# Antibody Fv mutants against a bacterial Activator of Hsp90 ATPase homologue

The target was a bacterial Activator of Hsp90 ATPase homologue 1/2-like C-terminal domain-containing protein.

Target sequence: MKISIEAHIEQEIEAVWWAWNDPDCIARWNAASSDWHTTGSRVDLVVGGRFCHHMAAKDGSAGFDFTGTFTRVEAPTRLSFVMDDGREVDVQFASEPGGTWVQETFDAETSHTPAQQQAGWQGILDNFKRYVEAAG

Starting Fv, numbered sequentially along each chain: VH: QVQLVQSGAEVKKPGSSVKVSCKASGPSFTNNLIHWVRQAPGQGLEWIGRIYPGDDETNYNQKFKGRATITADKSTSTAYMELSSLRSEDTAVYYCARGYKFRPSSLSYWGQGTLVTVSS VL: QIQLTQSPSSLSASVGDRVTITCSASSSEGVLYWYQQKPGKAPKAWIYYASYLESGVPSRFSGSGSGTDYTLTISSLQPEDFATYYCQQTDGGLYTFGGGTKVEIK

In silico complex, binder last:
Amino acid sequence: MKISIEAHIEQEIEAVWWAWNDPDCIARWNAASSDWHTTGSRVDLVVGGRFCHHMAAKDGSAGFDFTGTFTRVEAPTRLSFVMDDGREVDVQFASEPGGTWVQETFDAETSHTPAQQQAGWQGILDNFKRYVEAAG
Amino acid sequence: QVQLVQSGAEVKKPGSSVKVSCKASGPSFTNNLIHWVRQAPGQGLEWIGRIYPGDDETNYNQKFKGRATITADKSTSTAYMELSSLRSEDTAVYYCARGYKFRPSSLSYWGQGTLVTVSS
Amino acid sequence: QIQLTQSPSSLSASVGDRVTITCSASSSEGVLYWYQQKPGKAPKAWIYYASYLESGVPSRFSGSGSGTDYTLTISSLQPEDFATYYCQQTDGGLYTFGGGTKVEIK
């Protein structure tokens, strides 16, 4: 079962693409809430390349690695990867009036409801939008 | 345009400290990483550490932990690097640098450099 | 901690030559960046994410590689290309530079 989320981001597609894939950008935006942060990011942005983002609670109570392998890298419009648990993710970027449309489609896991997963992934995408649209 | 303007050259004695400043132009200081990199005479580039001025988060090269302190002043858009317990091998040009906002891992903007000479 | 090995450490070449510089990482944890530095000047960002040229970089420059092995190539060396080239990689928020490759006019 696949779940899709999307956002319109008021920034040029090249900026959106690199903010999505740059490990120091990822470390800044890749959290759904202020109680969490990404403490390190590694990205080998080629087909067959690996990524690893260490996500942790700020109080030190929990942490995990978000890891996978890229299966499609078509800058600046398409990115696909498989997570280490076998779930596939596809990300599409398109120029449109006023910015960039981003759609992320991922395989659902079975331990949470589709609505819970959608809310969690959308929260991170919304944080990415705020990051890219911030001044600077 | 982003510009990084550093403080002037310094001559220091062994065992003392030095604090180099890096003033960034433009309104985006808090949203961009500032890095410090040094280059000893005739040698290569050596990364010291970096700060995110928005929340003061820092990372350091392990070689400099305990001696280097990187700070930022948001009100003046200025980053600082302080190196303590100076030795003659700390003689180098010290650069501040920052990445482009959407590719901060590539150091696109560099200060002019600050020569720090450590001699007795 | 990532270690970056550049080779050669220096080379002499003539205008018009094809020049290739290599950078090898101790692990396959990230993508390389390249910098050009001329004597007495700050480094300039040159190639990002292994193969993308920074704005203003001439098309005779190219970068390639992934994993642990990367190259910077100049297809036809020009007088303004004589400089030292550094590779750099980031790993978990930590940065490492290679030792540099000095390109000199023969």

All structures and outcomes described here were predicted by a model, and none was measured in an experiment.

## 1. Light-chain glycine 92 to aspartate

Swapping light-chain glycine 92 to aspartate made predicted affinity far lower than in the starting design, which remained the current lead. In CDR-L3, Gly92 had only grazed target Thr39, Gly40, Ser41 and Arg42. The mutant could not be placed reliably on the target. Although an acid might have paired with Arg42, the site may have lacked room for a side chain or needed glycine's backbone freedom.

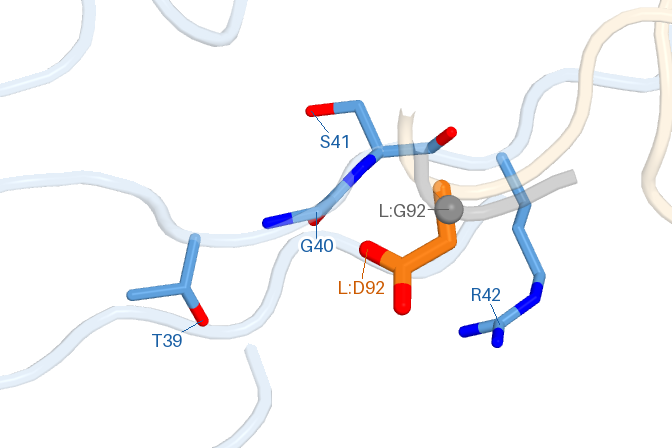
Light-chain glycine 92 (gray) to aspartate (orange), with target Thr39, Gly40, Ser41 and Arg42 in blue. In every panel, a dashed line is a polar contact in that particular model; only those that persist from model to model count as bonds in the text.

## 2. Heavy-chain tyrosine 52 to arginine and light-chain tyrosine 49 to phenylalanine

This mutant combined heavy-chain tyrosine 52 to arginine with light-chain tyrosine 49 to phenylalanine, and its predicted affinity was much lower. Heavy-chain Tyr52 (CDR-H2) had rested against target Arg28. Light-chain Tyr49 (CDR-L2) had touched target Trp18, Asp22 and Leu45 and hydrogen-bonded to the Asp22 backbone.

No dependable complex emerged. The new arginine may have repelled Arg28, and phenylalanine lacked the hydroxyl for a hydrogen bond, but neither swap could be blamed alone.

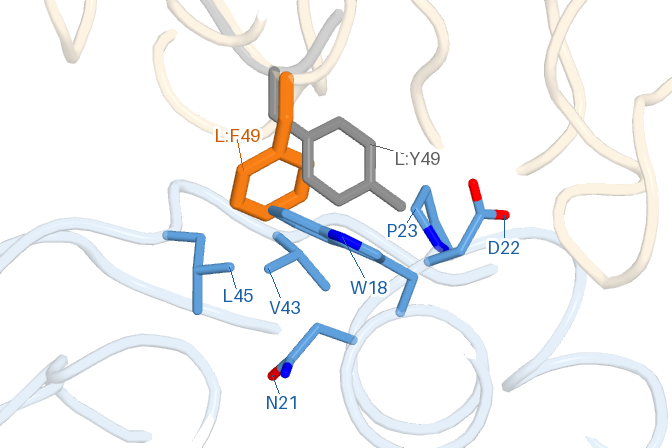
Light-chain tyrosine 49 to phenylalanine, with target Trp18, Asp22 and Leu45.

## 3. Light-chain tyrosine 49 to arginine

Predicted affinity was far lower after swapping light-chain tyrosine 49 to arginine. The binding arrangement was too uncertain to show new contacts. Arginine could in principle have paired with target Asp22, but its flexible, charged side chain was probably a poor substitute for a ring lying against target Trp18 and Leu45.

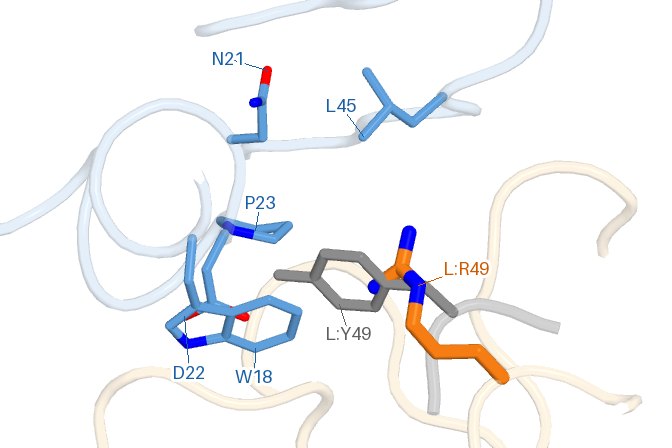
Light-chain tyrosine 49 to arginine, beside target Trp18, Asp22 and Leu45.

## 4. Light-chain tyrosine 49 to leucine

Changing light-chain tyrosine 49 to leucine also gave much lower predicted affinity, with no trustworthy bound structure. Leucine was hydrophobic but offered neither a flat ring for target Trp18 nor a hydroxyl for the target Asp22 backbone. Hydrophobicity alone therefore seemed insufficient here.

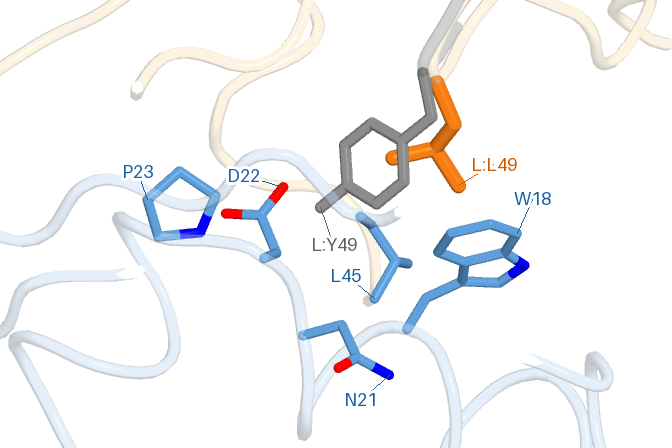
Light-chain tyrosine 49 to leucine, near target Trp18, Asp22 and Leu45.

## 5. Heavy-chain serine 105 to glycine

The swap of heavy-chain serine 105 to glycine left predicted affinity far lower than the current lead's. Ser105, in CDR-H3, had hydrogen-bonded to target Asp22 and Asp24, whereas the mutant found no convincing placement. Losing the hydroxyl likely deprived this acidic patch of a partner, and glycine may also have loosened the loop.

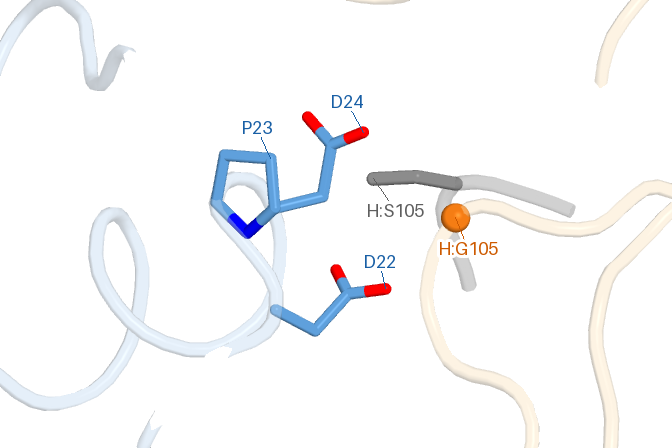
Heavy-chain serine 105 to glycine, with target Asp22, Pro23 and Asp24.

## 6. Heavy-chain proline 104 to asparagine

Swapping heavy-chain proline 104 to asparagine left predicted affinity about the same. The CDR-H3 proline had nestled against target Asp22, Asp24 and Cys25, while Asn104 instead hydrogen-bonded to Asp22 through its own backbone.

Heavy-chain Lys101 gained a salt bridge to target Glu12 but lost its bond to the target Tyr131 backbone and its contact with Gly136. Heavy-chain Asn31 moved its hydrogen bond from target Ala135 to Ala134. Gains and losses apparently balanced, and proline was retained.

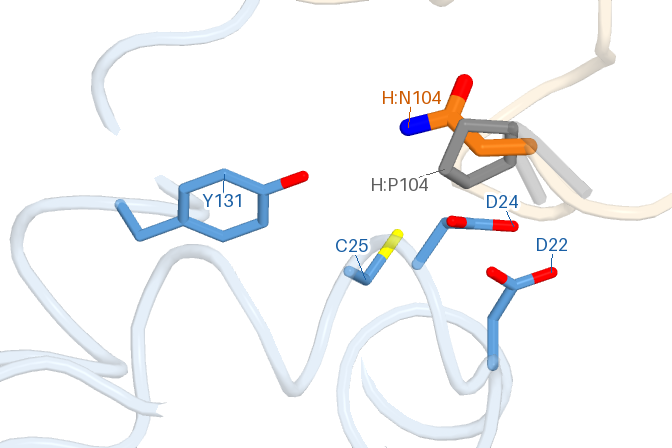
Heavy-chain proline 104 to asparagine, with target Asp22, Asp24, Cys25 and Tyr131.

## 7. Light-chain glycine 92 to glutamate

With light-chain glycine 92 to glutamate, predicted affinity was much lower. The complex could not be modelled with confidence. A longer acid did no better than aspartate beside target Thr39 to Arg42, consistent with a need for glycine's size or flexibility, or with an intolerance of extra negative charge.

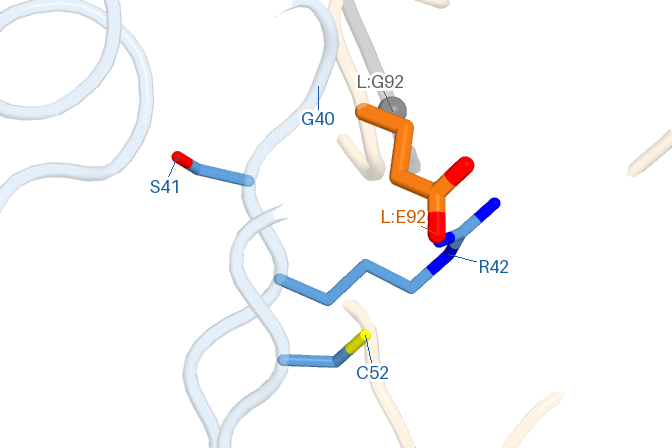
Light-chain glycine 92 to glutamate, near target Gly40, Ser41, Arg42 and Cys52.

## 8. Light-chain aspartate 91 to tyrosine

Predicted affinity was essentially unchanged by swapping light-chain aspartate 91 to tyrosine. Asp91, in CDR-L3, had lain against target Arg42 and formed a salt bridge with it. Tyr91 kept the close contact and supplied a hydrogen bond, suggesting that a neutral polar partner could stand in for the charge. The current lead kept aspartate.

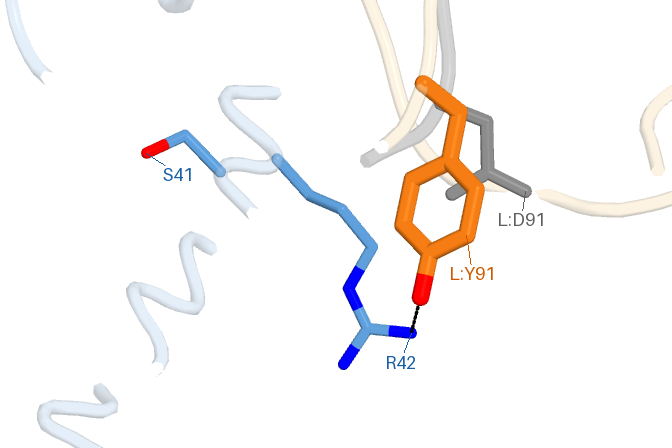
Light-chain aspartate 91 to tyrosine, beside target Ser41 and Arg42.

## 9. Light-chain glutamate 29 to phenylalanine

Swapping light-chain glutamate 29 to phenylalanine gave higher predicted affinity, and this mutant became the current lead. Glu29, in CDR-L1, had touched target Arg42 and formed a salt bridge with it. Phe29 gave up that bridge and lay against target Arg42, Arg50 and Phe51.

Elsewhere, heavy-chain Phe102 reached target Ala135, while heavy-chain Asn31 lost its bond to Ala135 and heavy-chain Lys101 its contact with target Gly136. The benefit could have come from broader packing or from removing a charge that was costly to shield from water.

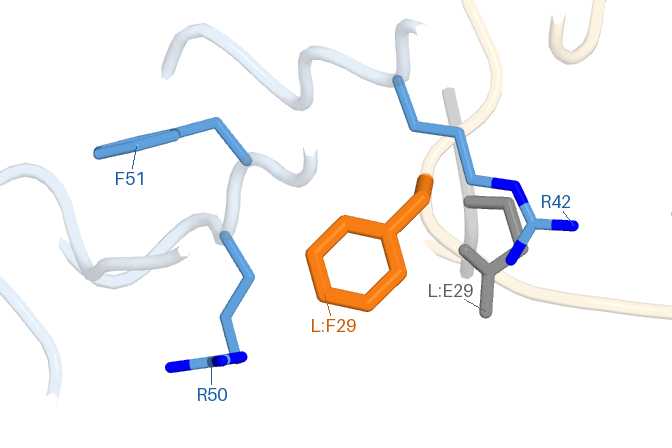
Light-chain glutamate 29 to phenylalanine, with target Arg42, Arg50 and Phe51.

## 10. Heavy-chain proline 104 to arginine

On the current lead, heavy-chain proline 104 to arginine made predicted affinity far lower. No reliable structure showed what replaced proline's contacts with target Asp22, Asp24 and Cys25. Since asparagine had been tolerated, arginine's bulk or charge was a likelier cause than loss of the proline ring.

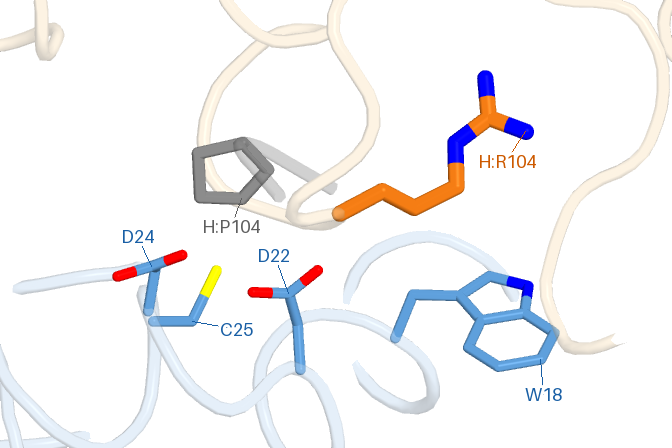
Heavy-chain proline 104 to arginine, near target Trp18, Asp22, Asp24 and Cys25.

## 11. Heavy-chain leucine 33 to tyrosine

Predicted affinity was far higher with heavy-chain leucine 33 to tyrosine, which joined light-chain Phe29 in the current lead. Leu33, in CDR-H1, had contacted target Asp24. Tyr33 preserved that contact and added a hydrogen bond to target Arg28. A longer side chain with a polar tip plausibly suited this charged helical surface better.

At the target's C-terminus, heavy-chain Ser28 gained contact with Gly136, and heavy-chain Asn31 and Lys101 bonded to the backbones of Ala135 and Ala134, respectively. Heavy-chain Phe102 lost its contact with Ala135.

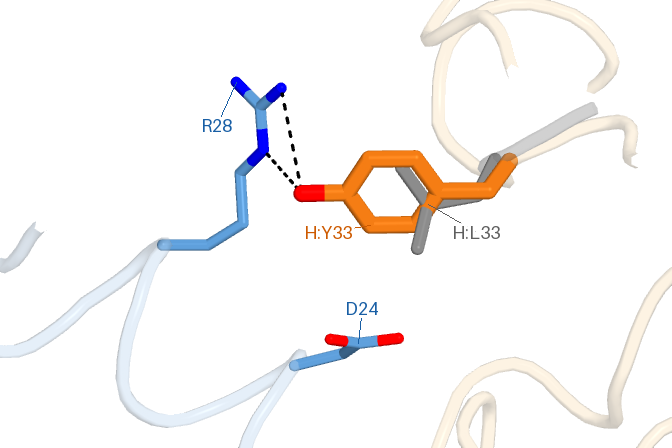
Heavy-chain leucine 33 to tyrosine, with target Asp24 and Arg28.

## 12. Heavy-chain proline 104 to arginine, alongside Tyr33

Repeated on the updated lead, heavy-chain proline 104 to arginine again gave much lower predicted affinity. This time contacts could be read. Arg104 bonded through its backbone to target Asp22, touched Cys25 and Tyr131, and hydrogen-bonded to Tyr131, but lacked proline's contact with Asp24.

Meanwhile, heavy-chain Asn31, Lys101 and Phe102 lost hydrogen bonds to the target backbone at Ala135, Tyr131 and Ala19, respectively. Fitting the long side chain seemed to cost its neighbours more than it contributed.

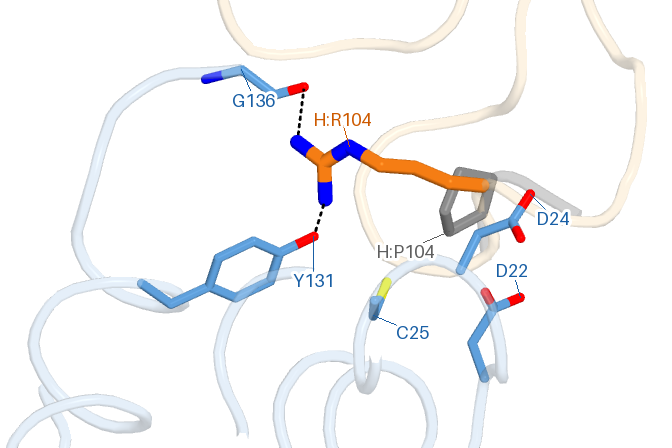
Heavy-chain proline 104 to arginine, with target Asp22, Asp24, Cys25 and Tyr131.

## 13. Light-chain phenylalanine 29 to glycine

Changing light-chain phenylalanine 29 to glycine held predicted affinity roughly level, and the swap was not carried forward. In the current lead, Phe29 rested only against target Arg42. Gly29 instead formed a backbone-to-backbone hydrogen bond with target Val43, while heavy-chain Tyr33 went from hydrogen-bonding with target Arg28 to leaning against it. Either the new bond compensated for the ring, or the earlier gain had come mostly from removing glutamate.

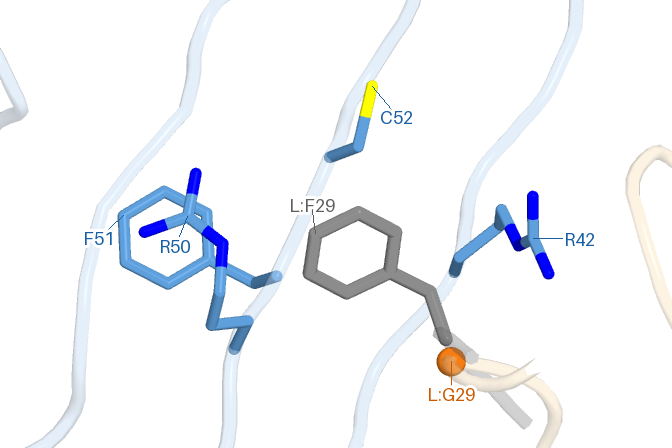
Light-chain phenylalanine 29 to glycine, near target Arg42, Arg50, Phe51 and Cys52.

## 14. Heavy-chain lysine 101 to isoleucine and light-chain valine 31 to threonine

Together, heavy-chain lysine 101 to isoleucine and light-chain valine 31 to threonine produced higher predicted affinity, and both entered the current lead. Lys101 (CDR-H3) had hydrogen-bonded with target Tyr131, Ala134 and Ala135 and touched Gly136. Ile101 simply sat against Ala135, joined by heavy-chain Phe102. Val31 (CDR-L1) had contacted target Pro23 and Val43, whereas Thr31 made a backbone-to-backbone hydrogen bond with Val43.

Heavy-chain Ser105 gained contact with target Pro23, while heavy-chain Ser28 lost its contact with target Gly136 and heavy-chain Asn31 its bond to Ala135. Nonpolar packing at the helix end or backbone pairing with the strand may have helped, but neither swap was tested alone.

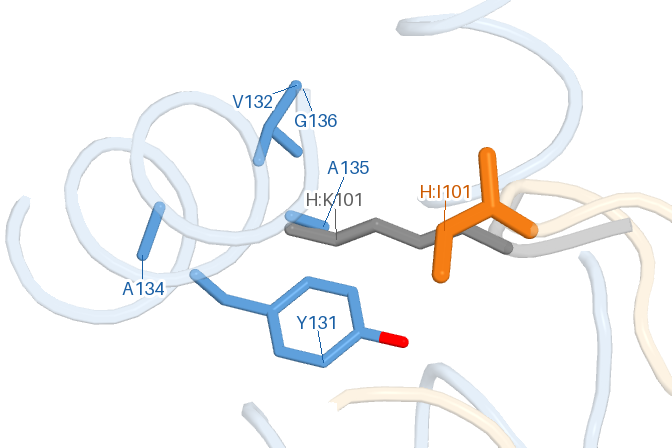
Heavy-chain lysine 101 to isoleucine, with target Tyr131, Val132, Ala134, Ala135 and Gly136.

## The resulting design

Mutant 14 was the best overall, with far higher predicted affinity than the start. It carried heavy-chain Tyr33 and Ile101 and light-chain Phe29 and Thr31.

Final Fv: VH: QVQLVQSGAEVKKPGSSVKVSCKASGPSFTNNYIHWVRQAPGQGLEWIGRIYPGDDETNYNQKFKGRATITADKSTSTAYMELSSLRSEDTAVYYCARGYIFRPSSLSYWGQGTLVTVSS VL: QIQLTQSPSSLSASVGDRVTITCSASSSFGTLYWYQQKPGKAPKAWIYYASYLESGVPSRFSGSGSGTDYTLTISSLQPEDFATYYCQQTDGGLYTFGGGTKVEIK

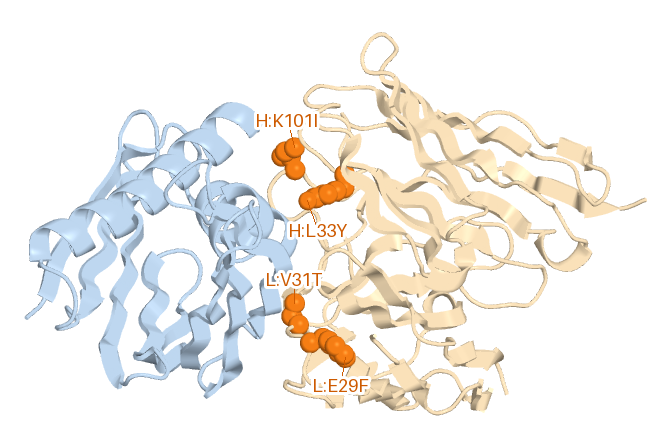
The whole final complex, with the target pale blue, the binder pale orange and side chains that differ from the start as orange spheres.

## What this target wants from a binder

Around target Asp22, Asp24 and Arg28, the predictions favored close packing combined with hydrogen bonding: tyrosine at heavy-chain 33, serine at heavy-chain 105, and a compact residue such as proline or asparagine at heavy-chain 104. Heavy-chain Tyr52, Asp55 and Glu57 also engaged Arg28, though their individual contributions were not isolated.

Beside target Trp18 and Asp22, tyrosine was preferred at light-chain 49. Heavy-chain Phe102, never varied, covered target Ala15, Ala19 and Val132. Nonpolar heavy-chain Ile101 near target Ala135 and light-chain Thr31 near target Val43 were favored as a pair. The surface around target Arg42 was more permissive, accepting phenylalanine or glycine at light-chain 29 and aspartate or tyrosine at light-chain 91.

The predictions disfavored acids at light-chain 92, glutamate at light-chain 29, arginine or leucine at light-chain 49, arginine at heavy-chain 104, glycine at heavy-chain 105, and heavy-chain Arg52 combined with light-chain Phe49. Adding a charge near an opposite charge on the target never gave higher predicted affinity in these mutants.